# Side chains at the interface of a VapC minibinder

Target, the ribonuclease VapC: MTLFVDTNILIAATVGEPERGEVARDLLDADYEFATTLLNVMEYRTVLTKKKKFEQERVEELIDGLFDRMDVYGPESSDLLEAYAIQRETLLYTMDTVILATSKEVGGPLVTFDGELLDNGAISPEEVLES

Starting minibinder: RIISRGLTEEEQLKLLFDIFAGFGYDEEYYKKLRKILLDKVKEIDVNDKDDLDYVSNLSDDGGEVEVNGEKYYLSKHEAEILEQLVDFKLLLKR

Predicted structure:
């Protein structure tokens, strides 16, 4: 079973966030196949460079690690059609609706810390680790 | 590698613009903005640090761009979209 990982999982594991970092690392060490979306990788890069102030070369090495570890799915027109339907019925931001739509279209649950995504069909890393 | 599921680079750029601009608006403004930004992305050399620095600095507060000999003013949000499209081109080079 393939699990899609949201940006906040990747960031928490990378920077070692108090409490969430340990959960994120435990998730990523579990015996699953992992995937993410292009949008998640782009957001990851932006957060690390702009907010966390990581050196560009270090961020590129971390991104290489993501591509080595997991499949990265680009967006599709069908993802946008589904995201549009989701956005009309939820409070999700546009990027989050596309991420969720991509996970559904490819066929893996989205794992996240984000409460709005959890309210809309994503699952928490704690739920994954408990199963 | 990015799993593209059948899209060309240009098709992915158009799709990414639609995602980052937000798809809920009727769209003369977004069609004009999309043309400006996709044309500008073609002018950006992702191997040139000065071009990348220009795009990054523009996204801080917005500013002026020149595309096909015409000048336009981008808001912060519009410049952030351009930066994301340029970042996509960087990711393709992997």
């Amino acid at each position: 079973m393939t699990l899609f990982v949201d940006t906040n999982i990747l960031i928490a594991a990378t920077v070692g966030e108090p409490e969430r970092g340990e959960v994120a690392r435990d998730l990523l060490d579990a015996d699953y196949e992992f995937a993410t979306t292009l949008l998640n990788v782009m957001e990851y890069r932006t957060v690390l460079t702009k907010k966390k102030k990581f050196e560009q070369e270090r961020v590129e090495e971390l991104i290489d690690g993501l591509f080595d570890r997991m499949d990265v799915y680009g967006p599709e027109s069908s993802d946008l059609l589904e995201a549009y339907a989701i956005q009309r019925e939820t409070l999700l931001y546009t990027m989050d609706t596309v991420i969720l739509a991509t996970s559904k279209e490819v066929g893996g649950p989205l794992v996240t810390f984000d409460g709005e995504l959890l309210d809309n069909g994503a699952i928490s890393p704690e739920e994954v680790l408990e199963s | 590698r990015i799993i593209s599921r059948g899209l060309t680079e240009e098709e992915q750029l158009k799709l990414l613009f639609d995602i980052f601009a937000g798809f809920g608006y009727d769209e003369e403004y977004y069609k004009k903005l999309r043309k400006i930004l996709l044309d500008k992305v073609k002018e950006i050399d992702v191997n040139d640090k000065d071009d990348l620095d220009y795009v990054s600095n523009l996204s801080d507060d917005g500013g002026e761009v020149e595309v096909n000999g015409e000048k336009y003013y981008l808001s912060k949000h519009e410049a952030e979209i351009l930066e994301q499209l340029v970042d996509f081109k960087l990711l393709l080079k992997r």

Every structure and binding effect described here is computed rather than measured.

## The N-terminus, helix 1 and helix 4

The binder's Arg1 only grazes the target's Phe67 and Val72. Suppose Arg1Val were introduced: what would happen to binding?

Result: Probably little change, by the prediction. Val1 makes backbone hydrogen bonds to target Phe67, Met70 and Val72, but the binder's Gln84 loses its hydrogen bond to target Thr46, which may offset them. The starting design stays.

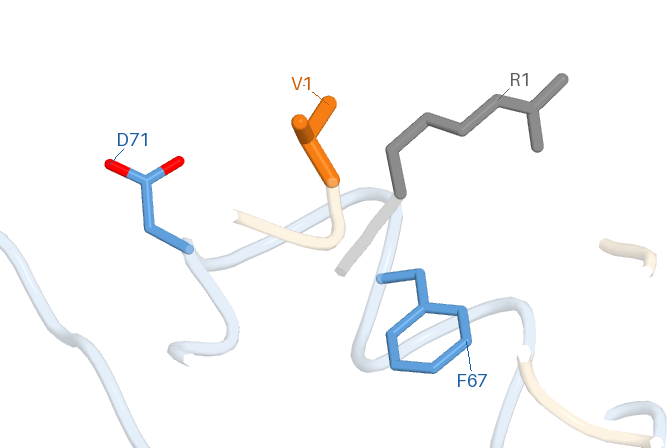
Arg1Val beside target Phe67 and Asp71, with the old side chain gray, the new one orange and target residues blue. These views use one predicted model apiece and draw its polar contacts as dashes; only those that persist from model to model count as bonds in the text.

Ile19, in binder helix 1, nestles against target Leu39, Pro75, Leu80 and Val98. Is Ile19Phe a favourable substitution?

Result: No, it is predicted to be unfavourable. Phe19 keeps target Leu80 and Val98 and reaches Thr94, but leaves Leu39 and Pro75. A flat ring seems to fit this hydrophobic patch less well than branched isoleucine.

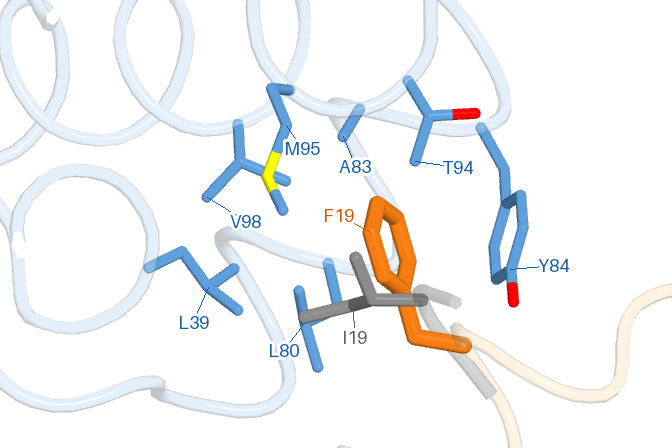
Ile19Phe among target Leu39, Leu80, Thr94 and Val98.

Leu91, in binder helix 4, rests on target Val41, while Arg1 makes little contact. Does Arg1Lys + Leu91Ala give better affinity than the best design so far?

Result: No, predicted affinity is far poorer. The mutant cannot be placed reliably on the target, so there are no contacts to interpret. Shortening side chain 91 may leave a gap, though this pair alone cannot assign blame.

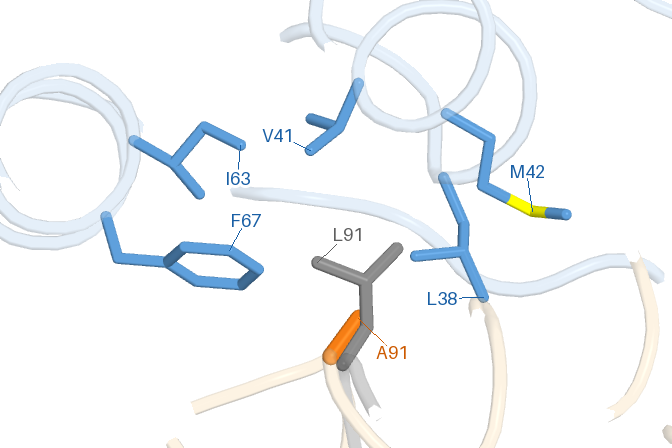
Leu91Ala with target Leu38, Val41, Ile63 and Phe67.

The binder's Phe88 touches target Leu38, and Ile19 fills the patch around target Leu80. What would Ile19His + Phe88Tyr do to binding?

Result: Binding is expected to weaken. Tyr88 adds target Met42, while His19 touches Leu39 and Met95 but gives up Pro75, Leu80 and Val98. A polar ring in a greasy patch is a plausible cost, although Tyr88 may contribute.

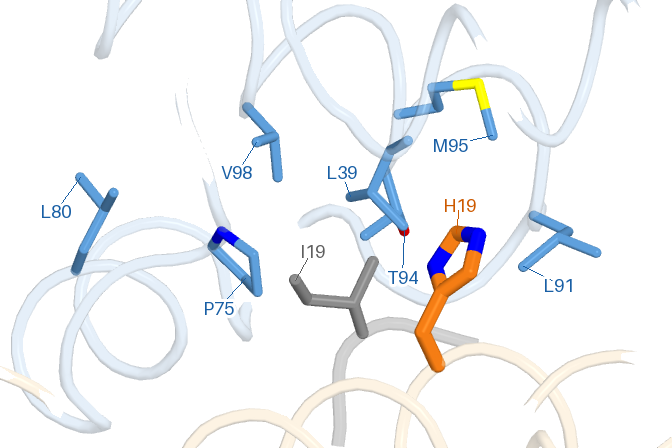
Ile19His among target Leu39, Pro75, Leu80, Met95 and Val98.

Gln12, in binder helix 1, has no lasting contact with the target. Would Gln12Leu be favourable for binding?

Result: Yes, it is predicted to be favourable, and this becomes the best design so far. Leu12 settles against target Leu38 and Pro75, probably extending the helix's hydrophobic face. Elsewhere, binder Ser59 gains a hydrogen bond to target Lys50, and binder Leu91 reaches target Ile63.

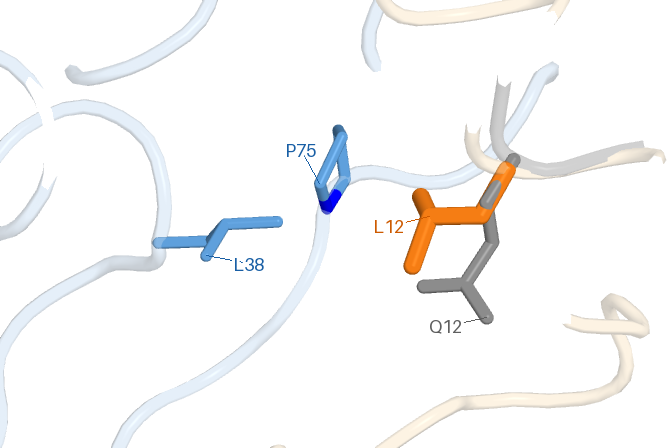
Gln12Leu beside target Leu38 and Pro75.

## The terminal loops and the helices between them

The binder's Ile3 lies against target Asp71 and Tyr73, its backbone hydrogen-bonded to Val72 and Gly74. Binder Leu91 touches target Val41 and Ile63. Does Ile3Val + Leu91Glu raise affinity?

Result: No, predicted affinity is about equal, and the pair is not kept. Val3 preserves the backbone pairing. Glu91 touches target Leu38 and forms a salt bridge with Arg45, while binder Asp87 loses its own bridge to that arginine, so the changes may cancel.

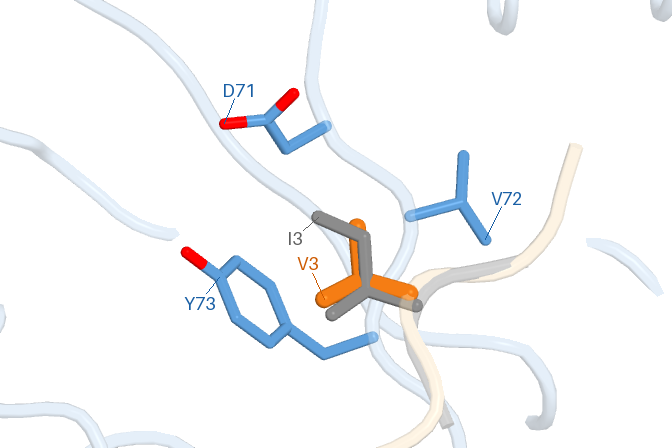
Ile3Val along target Asp71, Val72 and Tyr73.

The binder's Phe20 sits on target Leu39 and Met42, and its Leu90 skims target Arg45, Gln56 and Glu60. Suppose Phe20Trp + Leu90Gln were introduced: how would binding respond?

Result: It is predicted to weaken sharply. Trp20 keeps the same partners and Gln90 barely meets target Arg45, but binder Leu16, Ser59 and Leu91 lose their respective contacts with target Met42, Lys50 and Ile63. The bulky tryptophan may shift the helices, though Gln90 could also be responsible.

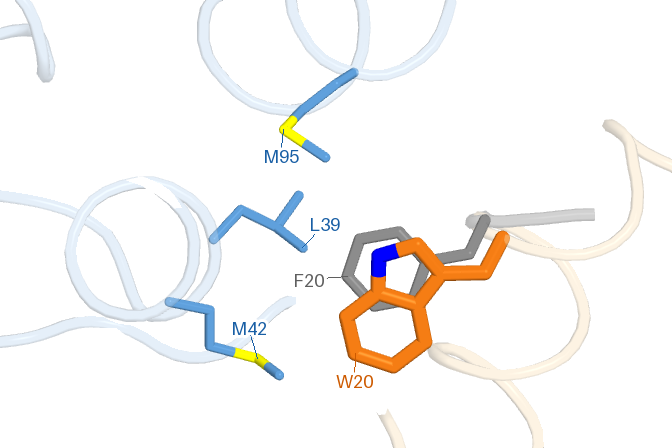
Phe20Trp beside target Leu39, Met42 and Met95.

The binder's Arg5 contacts target Gly74, Glu76 and Val106 and forms a salt bridge with Asp79. Its Arg94 bridges to target Glu60 and Asp64 while leaning on Ile63 and Phe67. Is Arg5His + Arg94Tyr favourable?

Result: It is predicted to be neutral, and both arginines stay. The salt bridges go, but His5 hydrogen-bonds to target Glu76, and Tyr94 lies on target Ile63, Asp64 and Phe67. Hydrogen bonding and packing apparently compensate for the lost charges.

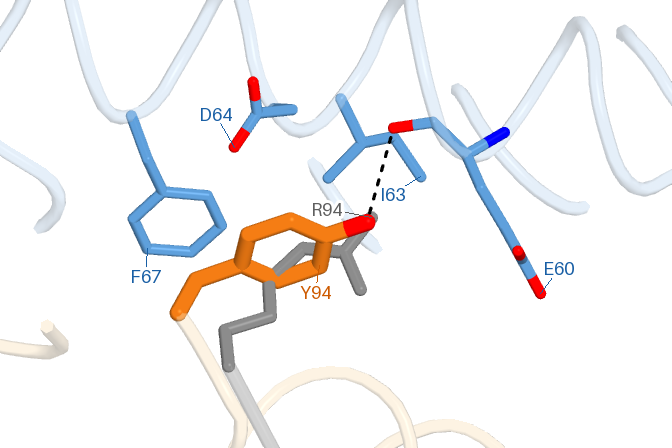
Arg94Tyr beside target Glu60, Ile63, Asp64 and Phe67.

Just beyond helix 1, the binder's Phe23 rests on target Tyr84, while Phe20 covers target Leu39 and Met42. Does Phe20Tyr + Phe23Asn give better affinity than the best design so far?

Result: Yes, computed affinity is better, and both substitutions carry forward. Tyr20 keeps its partners and adds target Met95, whereas Asn23 hardly reaches Tyr84. Tyrosine may offer extra reach without tryptophan's width, but neither substitution is tested alone.

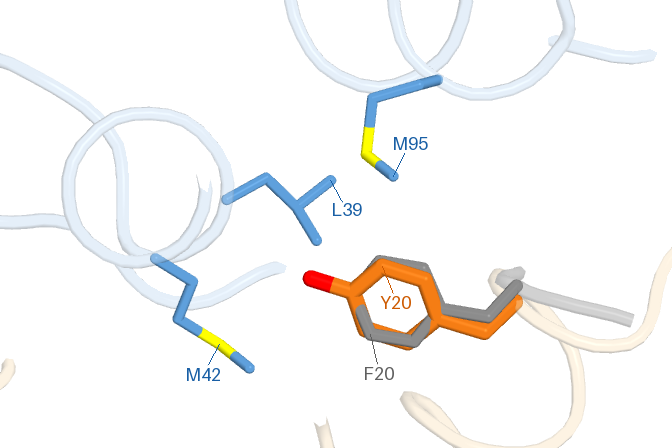
Phe20Tyr beside target Leu39, Met42 and Met95.

The binder's Leu12 touches target Leu38 and Pro75, and Ser56, in binder helix 3, hydrogen-bonds to target Lys50. What would happen with Leu12Gln + Ser56Asp?

Result: Modelled binding weakens. Asp56 forms a salt bridge with target Lys50, but Gln12 merely brushes target Gly74. Since leucine at 12 helped on its own, its removal is the likely cost.

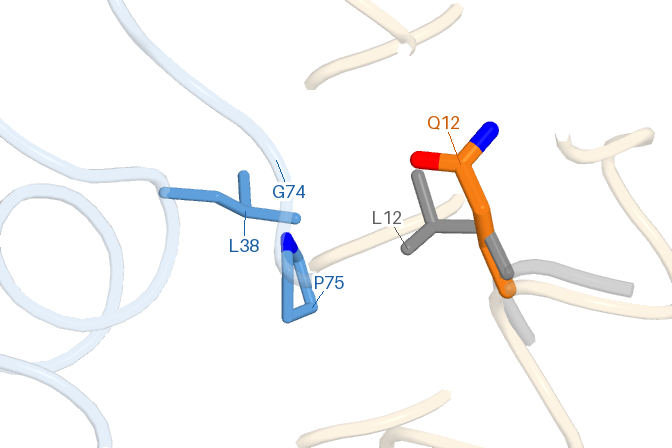
Leu12Gln near target Leu38, Gly74 and Pro75.

At the binder's tip, Arg1 still only grazes target Phe67 and Val72. Is Arg1Lys favourable by itself?

Result: The prediction is neutral, so Arg1 stays. Lys1 is just as loosely engaged with the same residues. This points to Leu91Ala as the probable cause of the large drop in the earlier pair.

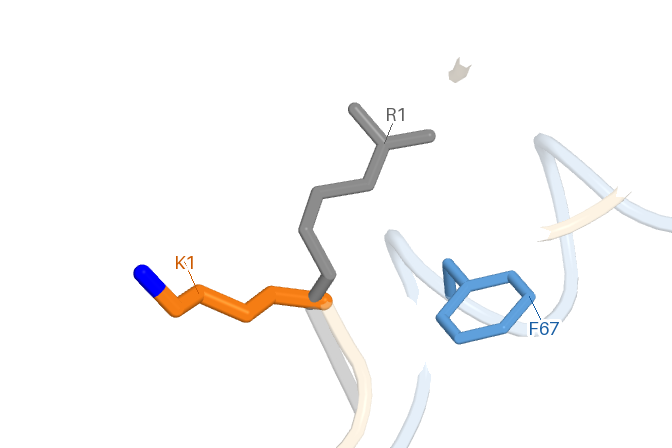
Arg1Lys near target Phe67.

Leu15, in binder helix 1, spans target Pro75, Glu76, Ser77 and Leu80. Does Leu15Val improve affinity?

Result: No, predicted affinity is poorer. Val15 retains only target Pro75, and binder Leu12 slips off target Leu38. Valine is probably too short to cover this surface, and it is generally less comfortable in a helix.

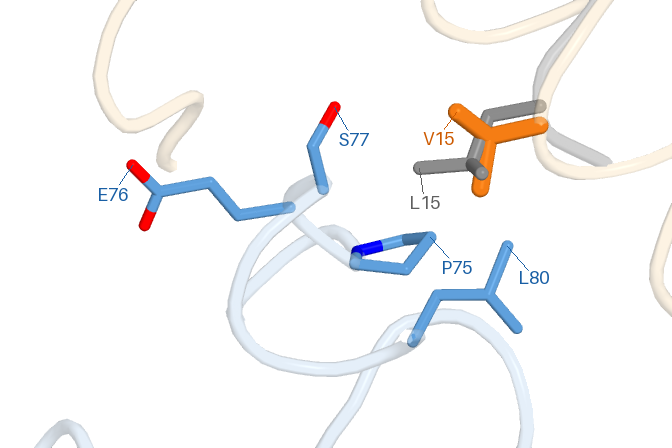
Leu15Val beside target Pro75, Glu76, Ser77 and Leu80.

Ile2, in the binder's N-terminal loop, tucks against target Leu38 and Phe67. Suppose Ile2Leu were introduced: what would binding do?

Result: Little change is expected, and Ile2 stays. Leu2 keeps target Leu38 and trades Phe67 for Val72, seemingly an even exchange of hydrophobic contacts.

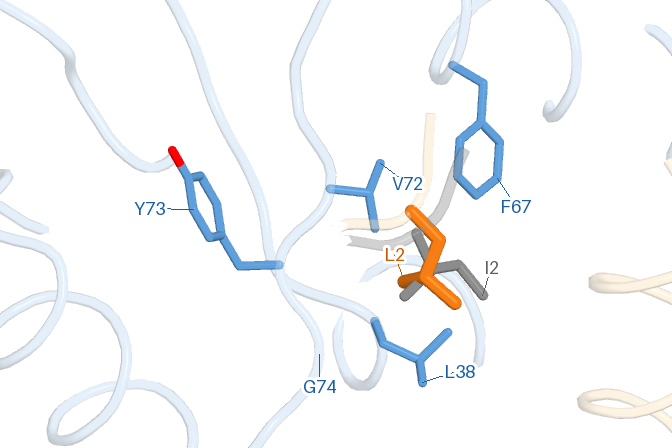
Ile2Leu among target Leu38, Phe67 and Val72.

The binder's C-terminal Arg94 pairs with target Glu60 and Asp64 and lies across Ile63 and Phe67. Would Arg94Lys be a favourable change?

Result: It is computed to be neither favourable nor harmful, and is not kept. Lys94 preserves those salt bridges and the packing, probably because it too carries a positive charge on a long hydrocarbon stem.

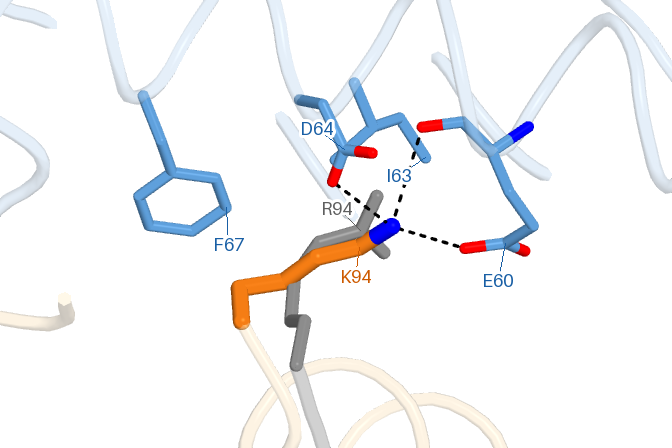
Arg94Lys beside target Glu60, Ile63, Asp64 and Phe67.

## Around the target's Met42 and Arg45

Asp87, in binder helix 4, lies against target Arg45, while Leu13, in binder helix 1, makes no consistent target contact. Does Leu13Tyr + Asp87Thr give better affinity?

Result: Yes, predicted affinity is better, and this mutant becomes the best design so far. Thr87 touches target Met42 and hydrogen-bonds to Arg45, and binder Asp60 gains a salt bridge to target Lys50. Some contacts lapse, including binder Leu12 with target Leu38. Threonine's methyl and hydroxyl may suit this mixed surface, but Tyr13, though still off the target, could help indirectly.

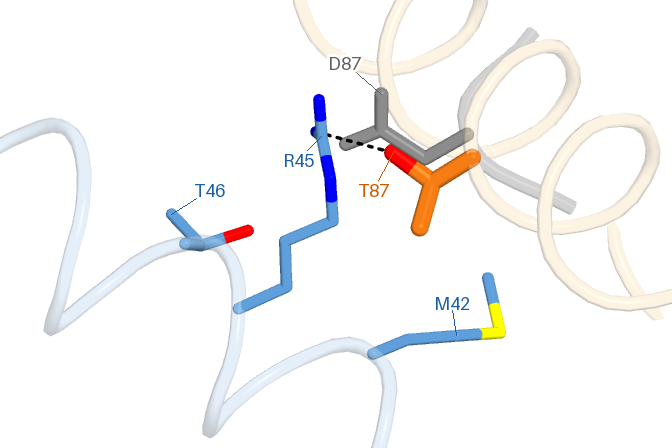
Asp87Thr beside target Met42, Arg45 and Thr46.

The binder's Leu16 presses on target Leu38 and Met42, and its Arg94 engages target Ile63, Asp64, Phe67 and the backbone of Glu60. What would Leu16Met + Arg94Lys do to binding?

Result: It is expected to weaken. Met16 adds target Leu39 and Pro75, and Lys94 bridges to target Glu60 and Asp64. However, binder Ile19 leaves target Val98, and binder Thr87 loses its bond to target Arg45. With Arg94Lys neutral earlier, methionine unsettling the fit is the likelier cause.

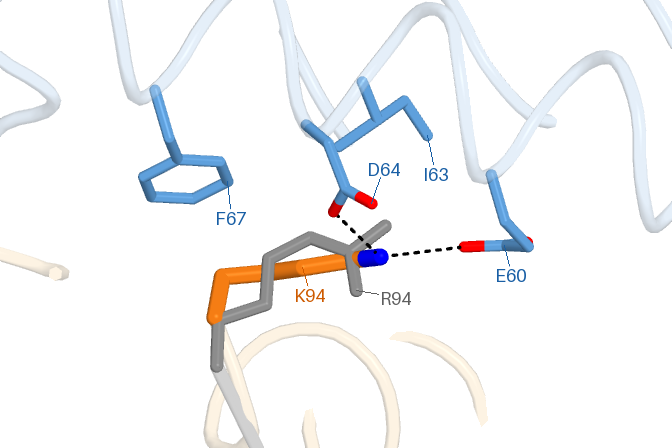
Arg94Lys with target Glu60, Ile63, Asp64 and Phe67.

Gln84, in binder helix 4, hydrogen-bonds to target Thr46. Is Gln84Tyr favourable?

Result: No, the prediction is unfavourable. The new ring lies on target Met42 and Met95, but the bond to Thr46 disappears, as does the one between binder Thr87 and target Arg45. The added packing apparently cannot repay those polar contacts.

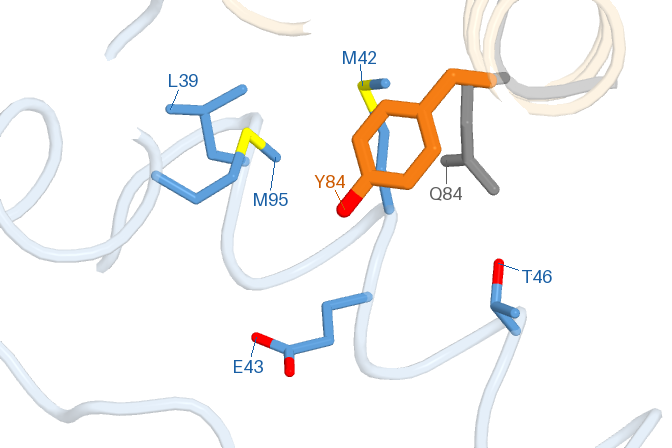
Gln84Tyr among target Met42, Thr46 and Met95.

The binder's Ile2 touches target Leu38 and Phe67, and its Thr87 engages target Met42 and Arg45. Does Ile2Asp + Thr87Trp beat the affinity of the best design so far?

Result: No, computed affinity is poorer. Trp87 spreads over target Arg45, Thr46 and Lys50 without threonine's hydrogen bond. Asp2 makes only glancing contact, and binder Ile3 loses target Asp71, Tyr73 and its backbone bond to Val72. A charge at this hydrophobic site may loosen the loop, though either substitution could hurt.

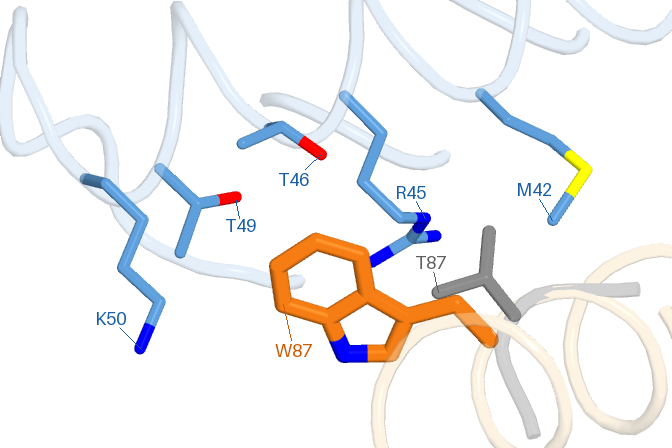
Thr87Trp beside target Met42, Arg45, Thr46 and Lys50.

## Along the target's Pro75 to Leu80

The binder's loop residue Leu7 rests on target Glu76, and its Leu15 covers target Pro75, Glu76, Ser77 and Leu80. Suppose Leu7Arg + Leu15Ala were introduced: what would happen?

Result: Binding is predicted to weaken. Arg7 just brushes target Ser77, Ala15 has no stable contact, and binder Asp60 loses its salt bridge to target Lys50. As with valine, position 15 seems to need more reach, although Arg7 may share the blame.

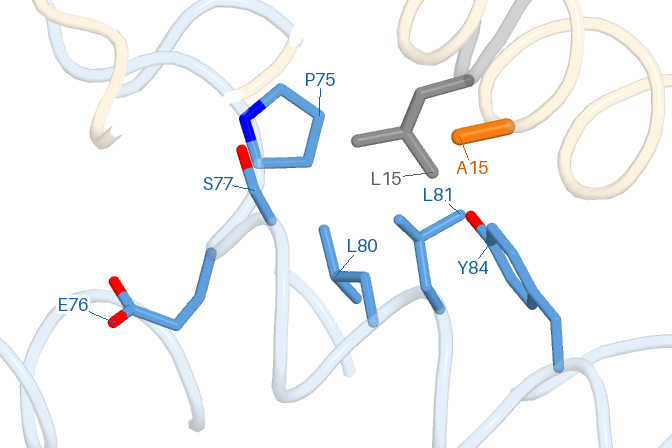
Leu15Ala beside target Pro75, Glu76, Ser77 and Leu80.

## The whole interface

The best design overall carries Gln12Leu + Leu13Tyr + Phe20Tyr + Phe23Asn + Asp87Thr. It is predicted to bind far better than the starting design, with a confidently modelled interface.

Its sequence: RIISRGLTEEELYKLLFDIYAGNGYDEEYYKKLRKILLDKVKEIDVNDKDDLDYVSNLSDDGGEVEVNGEKYYLSKHEAEILEQLVTFKLLLKR

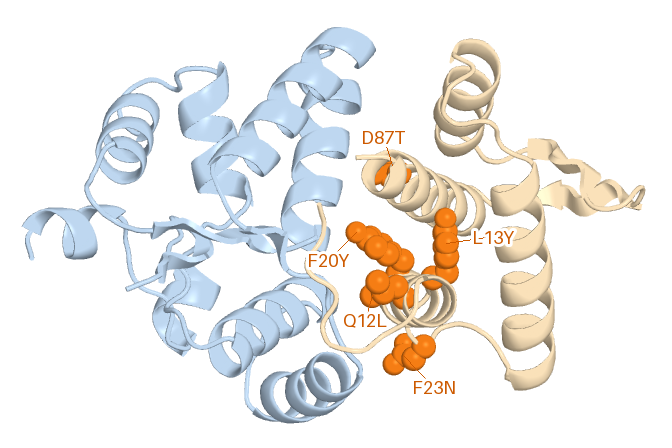
The final complex, with the target pale blue, the binder pale orange and side chains that differ from the start as orange spheres.

The predictions favour a continuous hydrophobic face on binder helix 1. Leucines at 12, 15 and 16 and isoleucine at 19 cover the target's Leu38, Leu39, Met42, Pro75, Leu80 and Val98. Tyrosine at 20, introduced together with Asn23, extends that face to target Met95.

On binder helix 4 they favour modest polar side chains, with Gln84 bonding to target Thr46 and Thr87 to target Arg45. Position 91 appears to need length, since glutamate is tolerated in one pair and alanine fares badly in another. The binder's Ser56, Ser59, Asp60 and Glu83 surround target Lys50 with hydroxyls and negative charge.

The binder's ends are more forgiving. Conservative substitutions at 1, 2, 3 and 94 leave predicted binding about level, with position 2 still hydrophobic and the backbone at 3 still paired with target Val72 and Gly74.

The predictions argue against glutamine at binder position 12, short side chains at 15, rings at 19 and tyrosine at 84. Paired substitutions also cast suspicion on aspartate at 2, methionine at 16, tryptophan at 20 or 87, and alanine at 91.